The target was a serine protease from Nannocystis.

Target sequence: MFSADELRRFFRYRYDDAVTESLPGPTSSLAHVVEIACAVLEKHDLVDGTFFAALREERPRRGGEIDAVEALWAAPQETVKPFAWSSPEQLAKIQLEALPTYRDHTVSARFLVRGAEAAKSVAKVLVHRHFGAKPRYRSDESPEHSTGTGWLIAPNLCITNHHVIAARHGEPDVTPEDFDRQARSTTLQFDYLAPDAKFESVPVIESVAADAELDFALLRLPAVARPPLRLRKQLLERTRETPLQECVNVLQHPGGAPMRIGLRNNFVVHGDGNWLSYLTDTREGASGSPVCDDDWGVVALHRGCRELKGQAIKLDSVLVRTENYGVQLLAVLEWLRRHAPALHQEIEAAQAALPR

Starting minibinder sequence: SREKDALKLMDLIYEAVDDKEVKKVMKKEKRKLMKNKKKGKTFSTEGFLILFGLFLILFGDDYFKNKKAYKELKEYLKKLRKRR

Backbone model:
Amino acid sequence: MFSADELRRFFRYRYDDAVTESLPGPTSSLAHVVEIACAVLEKHDLVDGTFFAALREERPRRGGEIDAVEALWAAPQETVKPFAWSSPEQLAKIQLEALPTYRDHTVSARFLVRGAEAAKSVAKVLVHRHFGAKPRYRSDESPEHSTGTGWLIAPNLCITNHHVIAARHGEPDVTPEDFDRQARSTTLQFDYLAPDAKFESVPVIESVAADAELDFALLRLPAVARPPLRLRKQLLERTRETPLQECVNVLQHPGGAPMRIGLRNNFVVHGDGNWLSYLTDTREGASGSPVCDDDWGVVALHRGCRELKGQAIKLDSVLVRTENYGVQLLAVLEWLRRHAPALHQEIEAAQAALPR
Amino acid sequence: SREKDALKLMDLIYEAVDDKEVKKVMKKEKRKLMKNKKKGKTFSTEGFLILFGLFLILFGDDYFKNKKAYKELKEYLKKLRKRR
Repeated sequence: MFSADELRRFFRYRYDDAVTESLPGPTSSLAHVVEIACAVLEKHDLVDGTFFAALREERPRRGGEIDAVEALWAAPQETVKPFAWSSPEQLAKIQLEALPTYRDHTVSARFLVRGAEAAKSVAKVLVHRHFGAKPRYRSDESPEHSTGTGWLIAPNLCITNHHVIAARHGEPDVTPEDFDRQARSTTLQFDYLAPDAKFESVPVIESVAADAELDFALLRLPAVARPPLRLRKQLLERTRETPLQECVNVLQHPGGAPMRIGLRNNFVVHGDGNWLSYLTDTREGASGSPVCDDDWGVVALHRGCRELKGQAIKLDSVLVRTENYGVQLLAVLEWLRRHAPALHQEIEAAQAALPR
Repeated sequence: SREKDALKLMDLIYEAVDDKEVKKVMKKEKRKLMKNKKKGKTFSTEGFLILFGLFLILFGDDYFKNKKAYKELKEYLKKLRKRR
């Protein structure tokens, strides 16, 4: 029991509520807490150098043991063997998307420069949850937060997902009053690139537009000295048989952690008038992230992950059964043109003012 | 290999611990590993075992009742450390 409390506190003090909320309560055995903690770390993809550093802080005299396990964790994994044909009947049940057997994975070195510039205008979104028009607090009296990612679409406008601001996790839908209160209680953290990085906190003034079906929210800010991200204002349409050439990169704050970039295995696999699907790695808390091309022009707003129904994508030696998806930015802009034309014009003006 | 070392770590912990619930979880995860069920992410079944073992070592001192087996576990951890 005491050791289980220590493990729960380890997560509570170092990770956001979105990560810690699924941990078992105080009467659960250590074995159960550990089992769920491992699942939480998997769900949020949080086993990295930051995680091991946090363990060393928590157990300063166990560094040798932590080093041993980190070395084992970093050891080369067994390569997944190519899919072996078992029988014609089994092959008929697998419907694989055709992927190129070769793809040039290199990009211009300007990618690094432009990516660093883009990262300055992407923020961790920290939402103080409200229920029944009242702010919610944890048992230690700290604010109960939910997290996501947001980015500057104009000098004093941030965009994220509607569901990030709604901040409901299997709970009844947010009321309009609680949504507004949560927006007004949201903080953006820019420059949160590492656990010890100094970041700039910017308060959200209000939500000025939102749509639950397209899953976006526009947040008014005081003006910040950061350029908005450049938008790629062309609809990205493709069928699943189109050769894989287009890739997308995702700047994200997974689990409310320091910023990470999803830029491997990053194919766009489908796109229609409203939605884009891609294989780029994301983690929980990536909601609201900018989905960018290799010039760091934003093409979509990351929404989530979904199961591929009856389809698996073979990527090298791995069968991929899920895809990430986001709302195409052009669909959001068209919505704004119809329902909030002043905001649409503000965004268009900001984009026209960006250097070429 | 990482899988072989993860299984060795699991066996050493299993022998060192006398808690029924821990042993039930470890048997379950070993069974999953033997079925070779993987997701397309960086986290794998042997990764779960490695992490589960780490948390027990750091937070579950009271579970390690078999002191002889615990010493063997500690020696194995020193061996793994040298690979760093």

All structures and binding effects described here were inferred by computation, not observed in experiments.

## Step 1: Position 43

The substitution p.Phe43Glu gave a better predicted binder and was carried forward into the parent sequence, the best design so far. In the binder's third helix, Phe43 had rested against target Glu42 and Trp73, whereas glutamate found no lasting partner. Binder Phe48, however, gained contact with target Ala39 and a backbone hydrogen bond to Glu42, and binder Arg2 reached target Ala75. Removing the ring may have let these other residues settle more favorably.

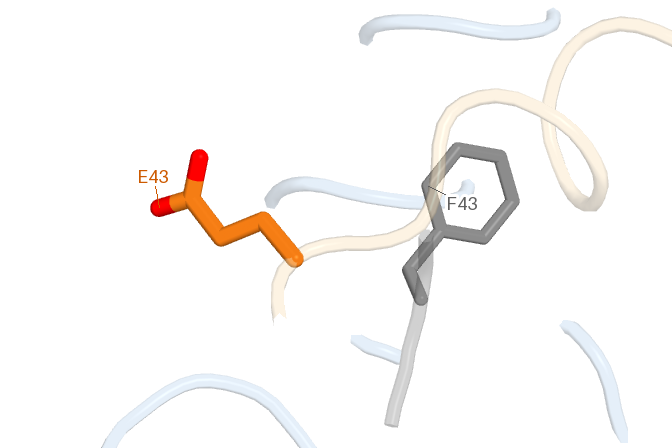
Close-up of p.Phe43Glu, with the old side chain gray and the new one orange; target residues, otherwise blue, are too distant to be drawn. These views use one predicted model apiece and draw its polar contacts as dashes; the text follows the consensus of the predictions, so the two can differ.

## Step 2: Positions 55, 57, 80 and 84

With p.Phe55Tyr/p.Ile57Gln/p.Leu80Ala/p.Arg84Trp, predicted binding was far weaker, and the parent sequence stood. The variant could not be placed reliably, leaving only the old contacts to interpret. Binder Phe55 had sat among target Leu7, Phe11, Val34, Cys38, Leu41 and Phe51, and binder Ile57 against target Glu65. Burying a tyrosine hydroxyl in such a nonpolar pocket could be costly, although that substitution was not tested alone.

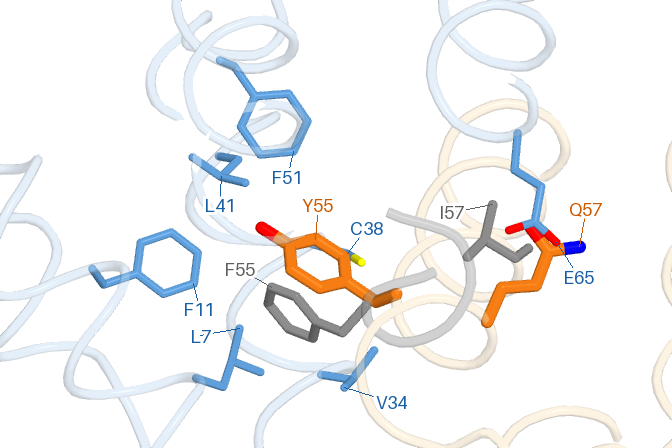
The p.Phe55Tyr/p.Ile57Gln sites with target Leu7, Phe11, Val34, Cys38, Leu41, Phe51 and Glu65.

## Step 3: Positions 54 and 63

The pair p.Leu54Ala/p.Tyr63Asp came out far behind in the prediction and was dropped. Binder Leu54 had touched target Phe52, Leu55 and Val69, but alanine reached only Val69. Binder Tyr63 had leaned on target Leu30 and hydrogen-bonded to the Ala31 backbone; aspartate met target Met1 instead. Both substitutions removed nonpolar surface from the interface, and either could account for the loss.

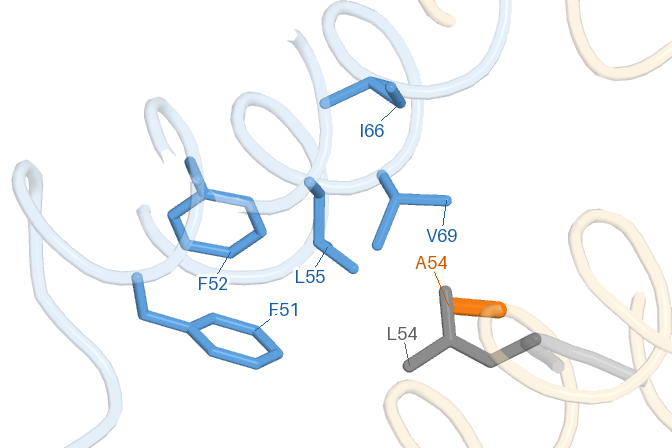
The p.Leu54Ala site with target Phe51, Phe52, Leu55, Ile66 and Val69.

## Step 4: Positions 10, 43, 53 and 79

The predicted effect of p.Met10Leu/p.Glu43Phe/p.Gly53Ala/p.Lys79Glu was strongly negative, so none was kept. Restoring binder Phe43 brought contact with target Cys38, Glu42 and Trp73 but erased the gains that binder Arg2 and Phe48 had made in step 1. This supported the idea that the ring hindered them. The other substituted positions had no stable target partners, though they might have affected the binder's own fold.

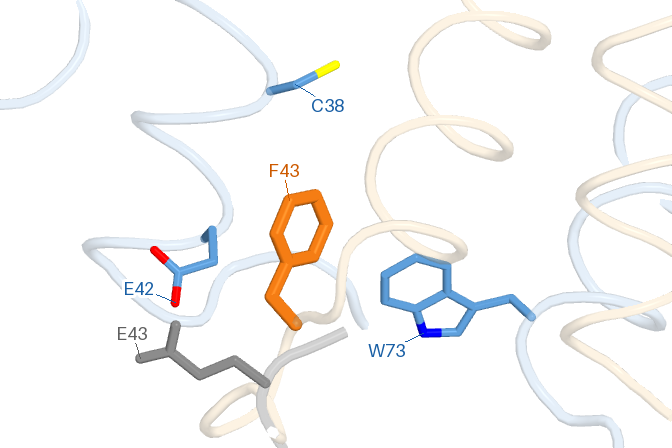
An overlay of p.Glu43Phe beside target Cys38, Glu42 and Trp73.

## Step 5: Positions 2, 57, 59 and 62

Introducing p.Arg2Ile/p.Ile57Ala/p.Phe59Leu/p.Asp62Tyr produced a much poorer predicted binder, which was set aside. No trustworthy arrangement of the complex emerged. In the parent sequence, Phe59 had nestled against target Glu6, Leu7, Leu30, Glu58 and Arg59, while Arg2 had hydrogen-bonded to the backbone of target Trp73. Smaller side chains at 57 and 59 plausibly left gaps, and an isoleucine side chain cannot donate a hydrogen bond.

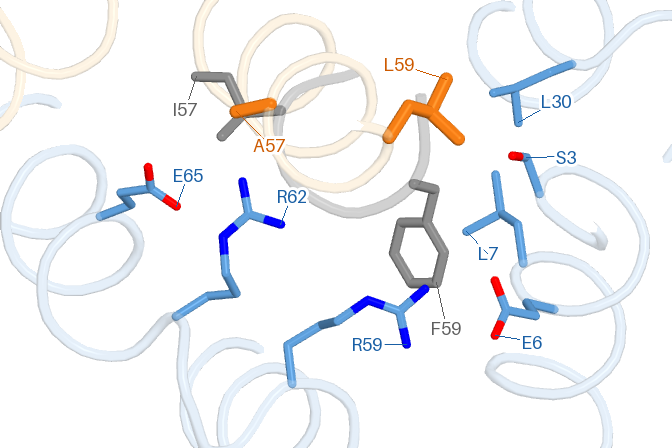
The p.Phe59Leu/p.Ile57Ala sites laid onto the parent complex, with target Ser3, Glu6, Leu7, Leu30, Arg59, Arg62 and Glu65.

## Step 6: Positions 6, 9, 57 and 58

After p.Ala6Ser/p.Leu9Trp/p.Ile57Asp/p.Leu58Arg, predicted binding was much weaker, and the parent sequence was retained. Again the variant's placement was too uncertain to read. Binder Leu58 had fitted between target Leu55, Arg59, Arg62 and Ile66. An arginine there would bring positive charge into a partly hydrophobic site already flanked by arginines, a likely penalty, though the accompanying substitutions may also have mattered.

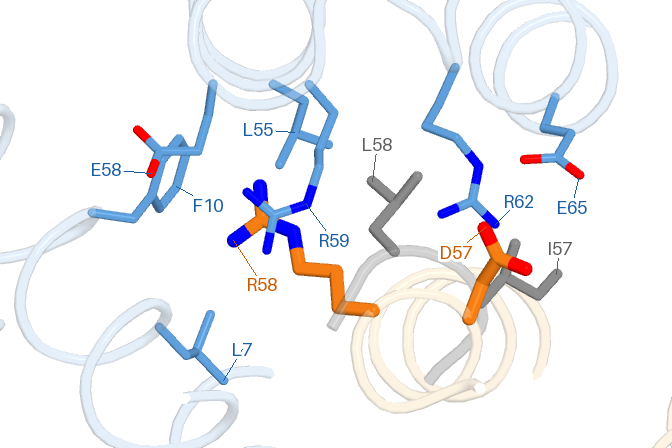
The p.Leu58Arg/p.Ile57Asp sites laid onto the parent complex, with target residues including Leu55, Arg59, Arg62 and Glu65.

## Step 7: Positions 47 and 52

The pair p.Gly47Arg/p.Phe52Tyr came out ahead in the prediction and entered the parent sequence. Binder Gly47 had only grazed target Glu42 and Trp73; arginine formed a salt bridge with the former and lay against the latter, using both its charged tip and its long stem. Binder Tyr52 kept the phenylalanine's contacts with target Val34 and Glu35 and added Cys38. An unfavorable approach between binder Glu29 and target Glu35 also disappeared. Either substitution, or both, could have supplied the benefit.

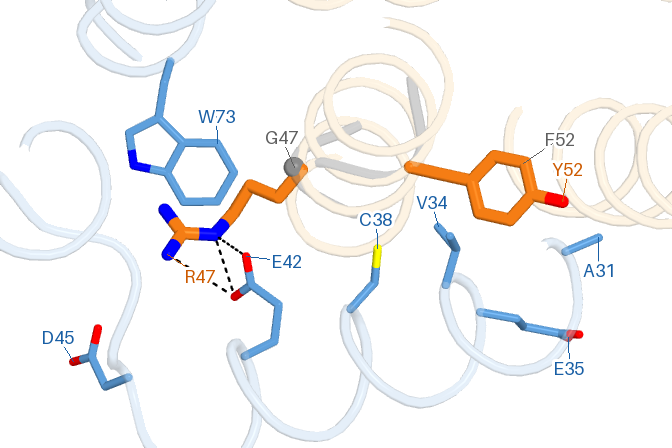
The p.Gly47Arg/p.Phe52Tyr sites with target Ala31, Val34, Glu35, Cys38, Glu42, Asp45 and Trp73.

## Step 8: Positions 10, 22, 46 and 82

For p.Met10Asn/p.Val22Ile/p.Glu46Met/p.Lys82Arg, the predicted effect was positive, and all four were carried forward. Only position 22, in the binder's second helix, engaged the target: isoleucine, a carbon larger than valine, turned a glancing contact with target Ala31 into firmer packing. Binder Arg2 and Tyr52 gained hydrogen bonds to the backbones of target Leu72 and Ala31, respectively, while binder Tyr63 lost its bond to Ala31. The closer fit may have helped, but indirect effects of the other substitutions remained possible.

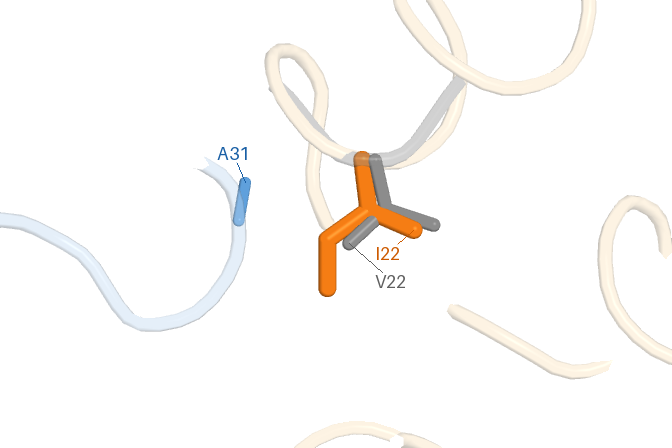
An overlay of p.Val22Ile beside target Ala31.

## Step 9: Positions 37, 51, 52 and 61

The variant p.Lys37Tyr/p.Leu51Trp/p.Tyr52Lys/p.Asp61Tyr was a far poorer predicted binder and was discarded. Binder Leu51 had occupied a pocket formed by target Cys38, Leu41, Val47 and Phe51. Tryptophan exchanged Cys38 and Leu41 for target Phe52 and Trp73, perhaps being too bulky to sit in the same way. Binder Lys52 retained only target Val34, and replacing binder Asp61 removed a salt bridge to target Arg62. Several parts of the interface thus changed at once.

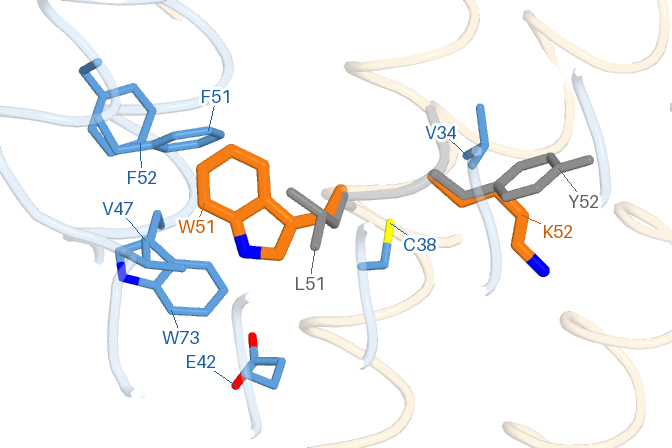
An overlay of p.Leu51Trp/p.Tyr52Lys with target Val34, Cys38, Glu42, Val47, Phe51, Phe52 and Trp73.

## Step 10: Position 61

On its own, p.Asp61Glu left predicted binding about the same, so aspartate stayed. Both acids formed a salt bridge with target Arg62, suggesting that this charge pair could accommodate an extra methylene group without gaining from it.

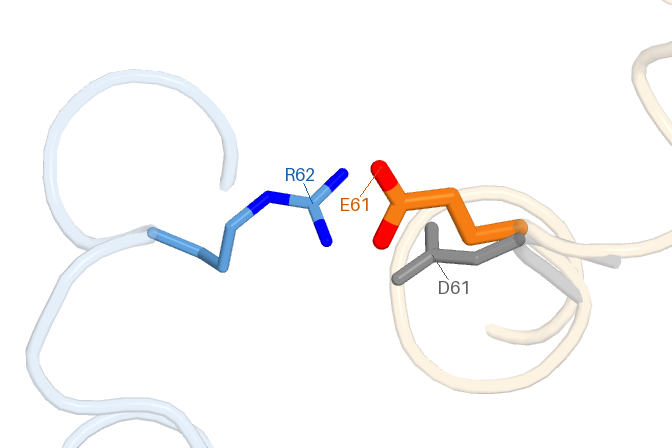
An overlay of p.Asp61Glu beside target Arg62.

## Step 11: Positions 38, 51, 56 and 77

The combination p.Lys38Glu/p.Leu51Asn/p.Leu56Ala/p.Leu77Met fell far behind in the prediction and was not adopted. Binder Asn51 merely skimmed the pocket that leucine had filled, and shortening binder Leu56 removed its contact with target Leu30. Binder Met77 added target Ala68, but binder Lys74 lost its salt bridge to target Glu65. Reduced hydrophobic packing along the third helix was a reasonable explanation, since a small polar amide is a poor stand-in for leucine.

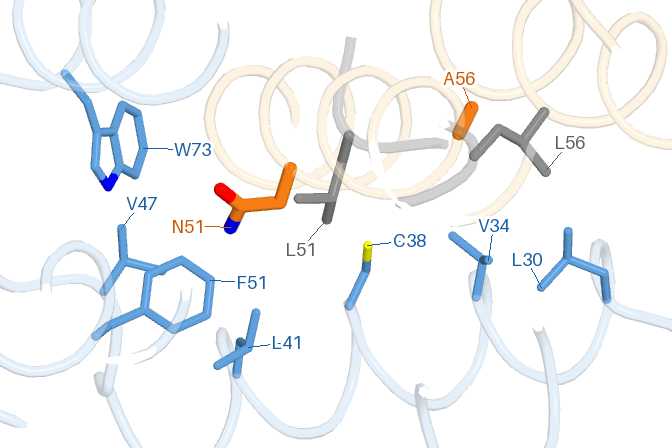
The p.Leu51Asn/p.Leu56Ala sites with target Leu30, Val34, Cys38, Leu41, Val47, Phe51 and Trp73.

## Step 12: Positions 38, 41, 51 and 81

Together, p.Lys38Asn/p.Lys41Arg/p.Leu51Tyr/p.Arg81Ser had a large negative predicted effect, leaving the parent sequence unchanged. Binder Tyr51 still touched target Cys38, Leu41 and Val47 but no longer Phe51, and binder position 81 traded target Gly64 for Ala68. The hydrogen bonds gained in step 8 vanished too. A larger, hydroxyl-bearing side chain may have disturbed the fit around the pocket, though its role was not isolated.

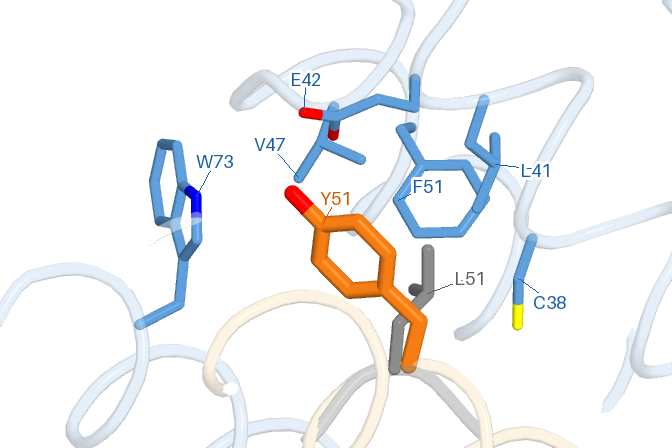
The p.Leu51Tyr site with target Cys38, Leu41, Glu42, Val47, Phe51 and Trp73.

## Step 13: Positions 22, 25, 39 and 63

With p.Ile22Thr/p.Val25Phe/p.Lys39Ser/p.Tyr63Ile, predicted binding was weaker, and the set was dropped. Binder Thr22 and Ile63 only brushed target Ala31 and Leu30, respectively, where their predecessors had packed closely. Binder Phe25 met target Glu35, as valine had. Salt bridges from binder Lys28 to target Glu35 and from binder Arg47 to target Glu42 were lost, so several modest losses may have added up.

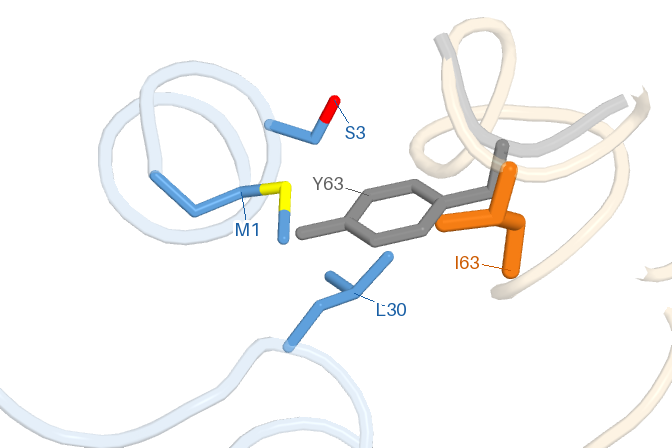
The p.Tyr63Ile site with target Met1, Ser3 and Leu30.

## Step 14: Positions 39, 50, 51 and 59

The set p.Lys39His/p.Ile50Leu/p.Leu51Ser/p.Phe59Ile yielded a much poorer predicted binder and was not kept. The binder shifted on the target. Its Phe59 had contacted target Glu6, Leu7, Phe10, Glu58 and Arg59, whereas isoleucine lay against Leu30 and Val34. Binder Ser51 lost target Leu41, while binder Leu50 added target Val69. Shrinking the side chains at 51 and 59 together probably loosened the helix's seating, despite new polar contacts elsewhere.

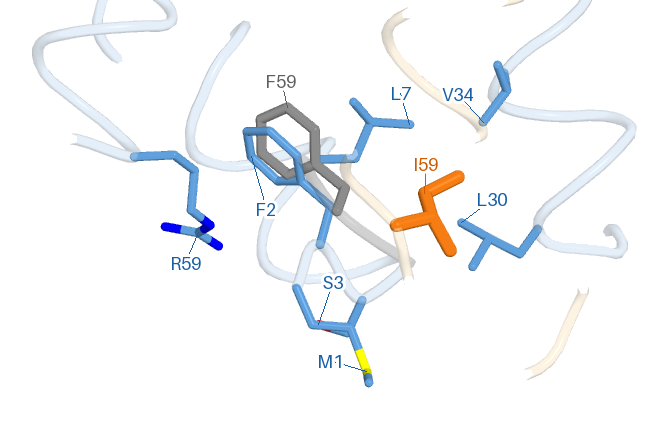
The p.Phe59Ile site with target Met1, Phe2, Ser3, Leu7, Leu30, Val34 and Arg59.

## Step 15: Positions 40, 58, 59 and 80

In the prediction, p.Gly40Gln/p.Leu58Tyr/p.Phe59Tyr/p.Leu80Val came out far behind, and the parent sequence remained. Binder Tyr58 kept target Leu55 and Arg59 and added Glu58, but lost Arg62 and Ile66. Binder Tyr59 left the phenylalanine's packing partners for target Phe2 and Leu30, while hydrogen-bonding to the Ser3 backbone. Either tyrosine may have been too large or polar for its site, and the closer packing of binder Val80 against target Ala68 and Leu72 did not compensate.

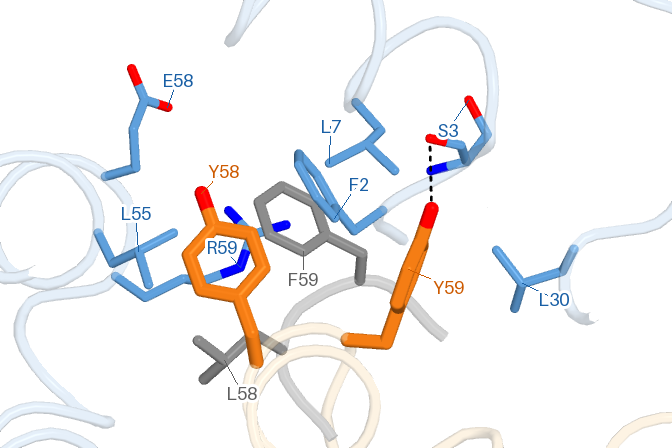
The p.Leu58Tyr/p.Phe59Tyr sites with target Phe2, Ser3, Leu7, Leu30, Leu55, Glu58 and Arg59.

## Step 16: Positions 28 and 62

The predicted effect of p.Lys28Arg/p.Asp62Glu was essentially neutral, and neither was adopted. Binder Arg28 preserved the lysine's salt bridge to target Glu35, and either acid at binder position 62 made only marginal contact with target Met1 and Ser3. Conserving both charge and partners apparently changed little.

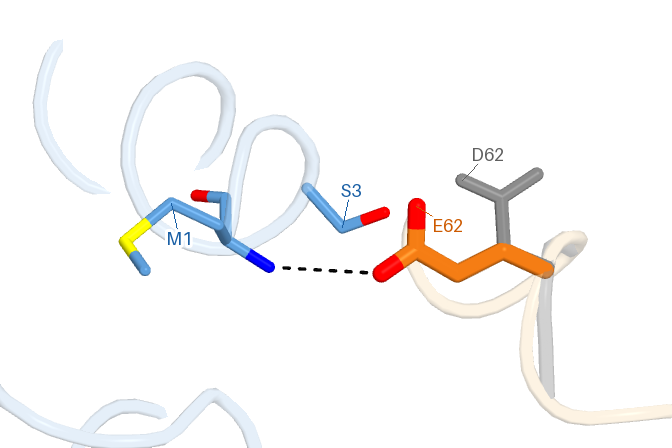
An overlay of p.Asp62Glu beside target Met1 and Ser3.

## The resulting design

The best design was the parent sequence established in step 8, a far better predicted binder than the start, with a confidently modelled interface. It carried p.Met10Asn/p.Val22Ile/p.Phe43Glu/p.Glu46Met/p.Gly47Arg/p.Phe52Tyr/p.Lys82Arg.

Final sequence: SREKDALKLNDLIYEAVDDKEIKKVMKKEKRKLMKNKKKGKTESTMRFLILYGLFLILFGDDYFKNKKAYKELKEYLKKLRRRR

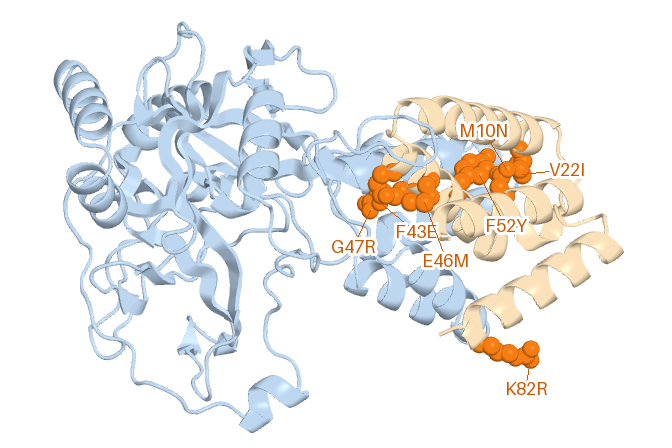
The whole final complex, with the target pale blue, the binder pale orange and side chains that differ from the start as orange spheres.

The predictions favored a binder whose third helix presented a closely fitted hydrophobic face: Leu51 against target Leu41, Val47 and Phe51; Leu54 and Leu58 around target Leu55; Phe55 among target Leu7, Phe11 and Val34; and Phe59 beside target Leu7 and Phe10. Every variant that altered these binder residues did far worse in the prediction, although each also carried other substitutions.

Around that core, the favored designs had Arg47 reaching target Glu42 and Trp73, Tyr52 and Ile22 at target Ala31, Tyr63 against target Leu30, and glutamate rather than phenylalanine at 43. Either acid served at binder position 61 opposite target Arg62, as did lysine or arginine at 28 opposite target Glu35. Overall, the predictions favored refining packing and charge pairing at the rim while avoiding smaller, bulkier or more polar side chains in the core.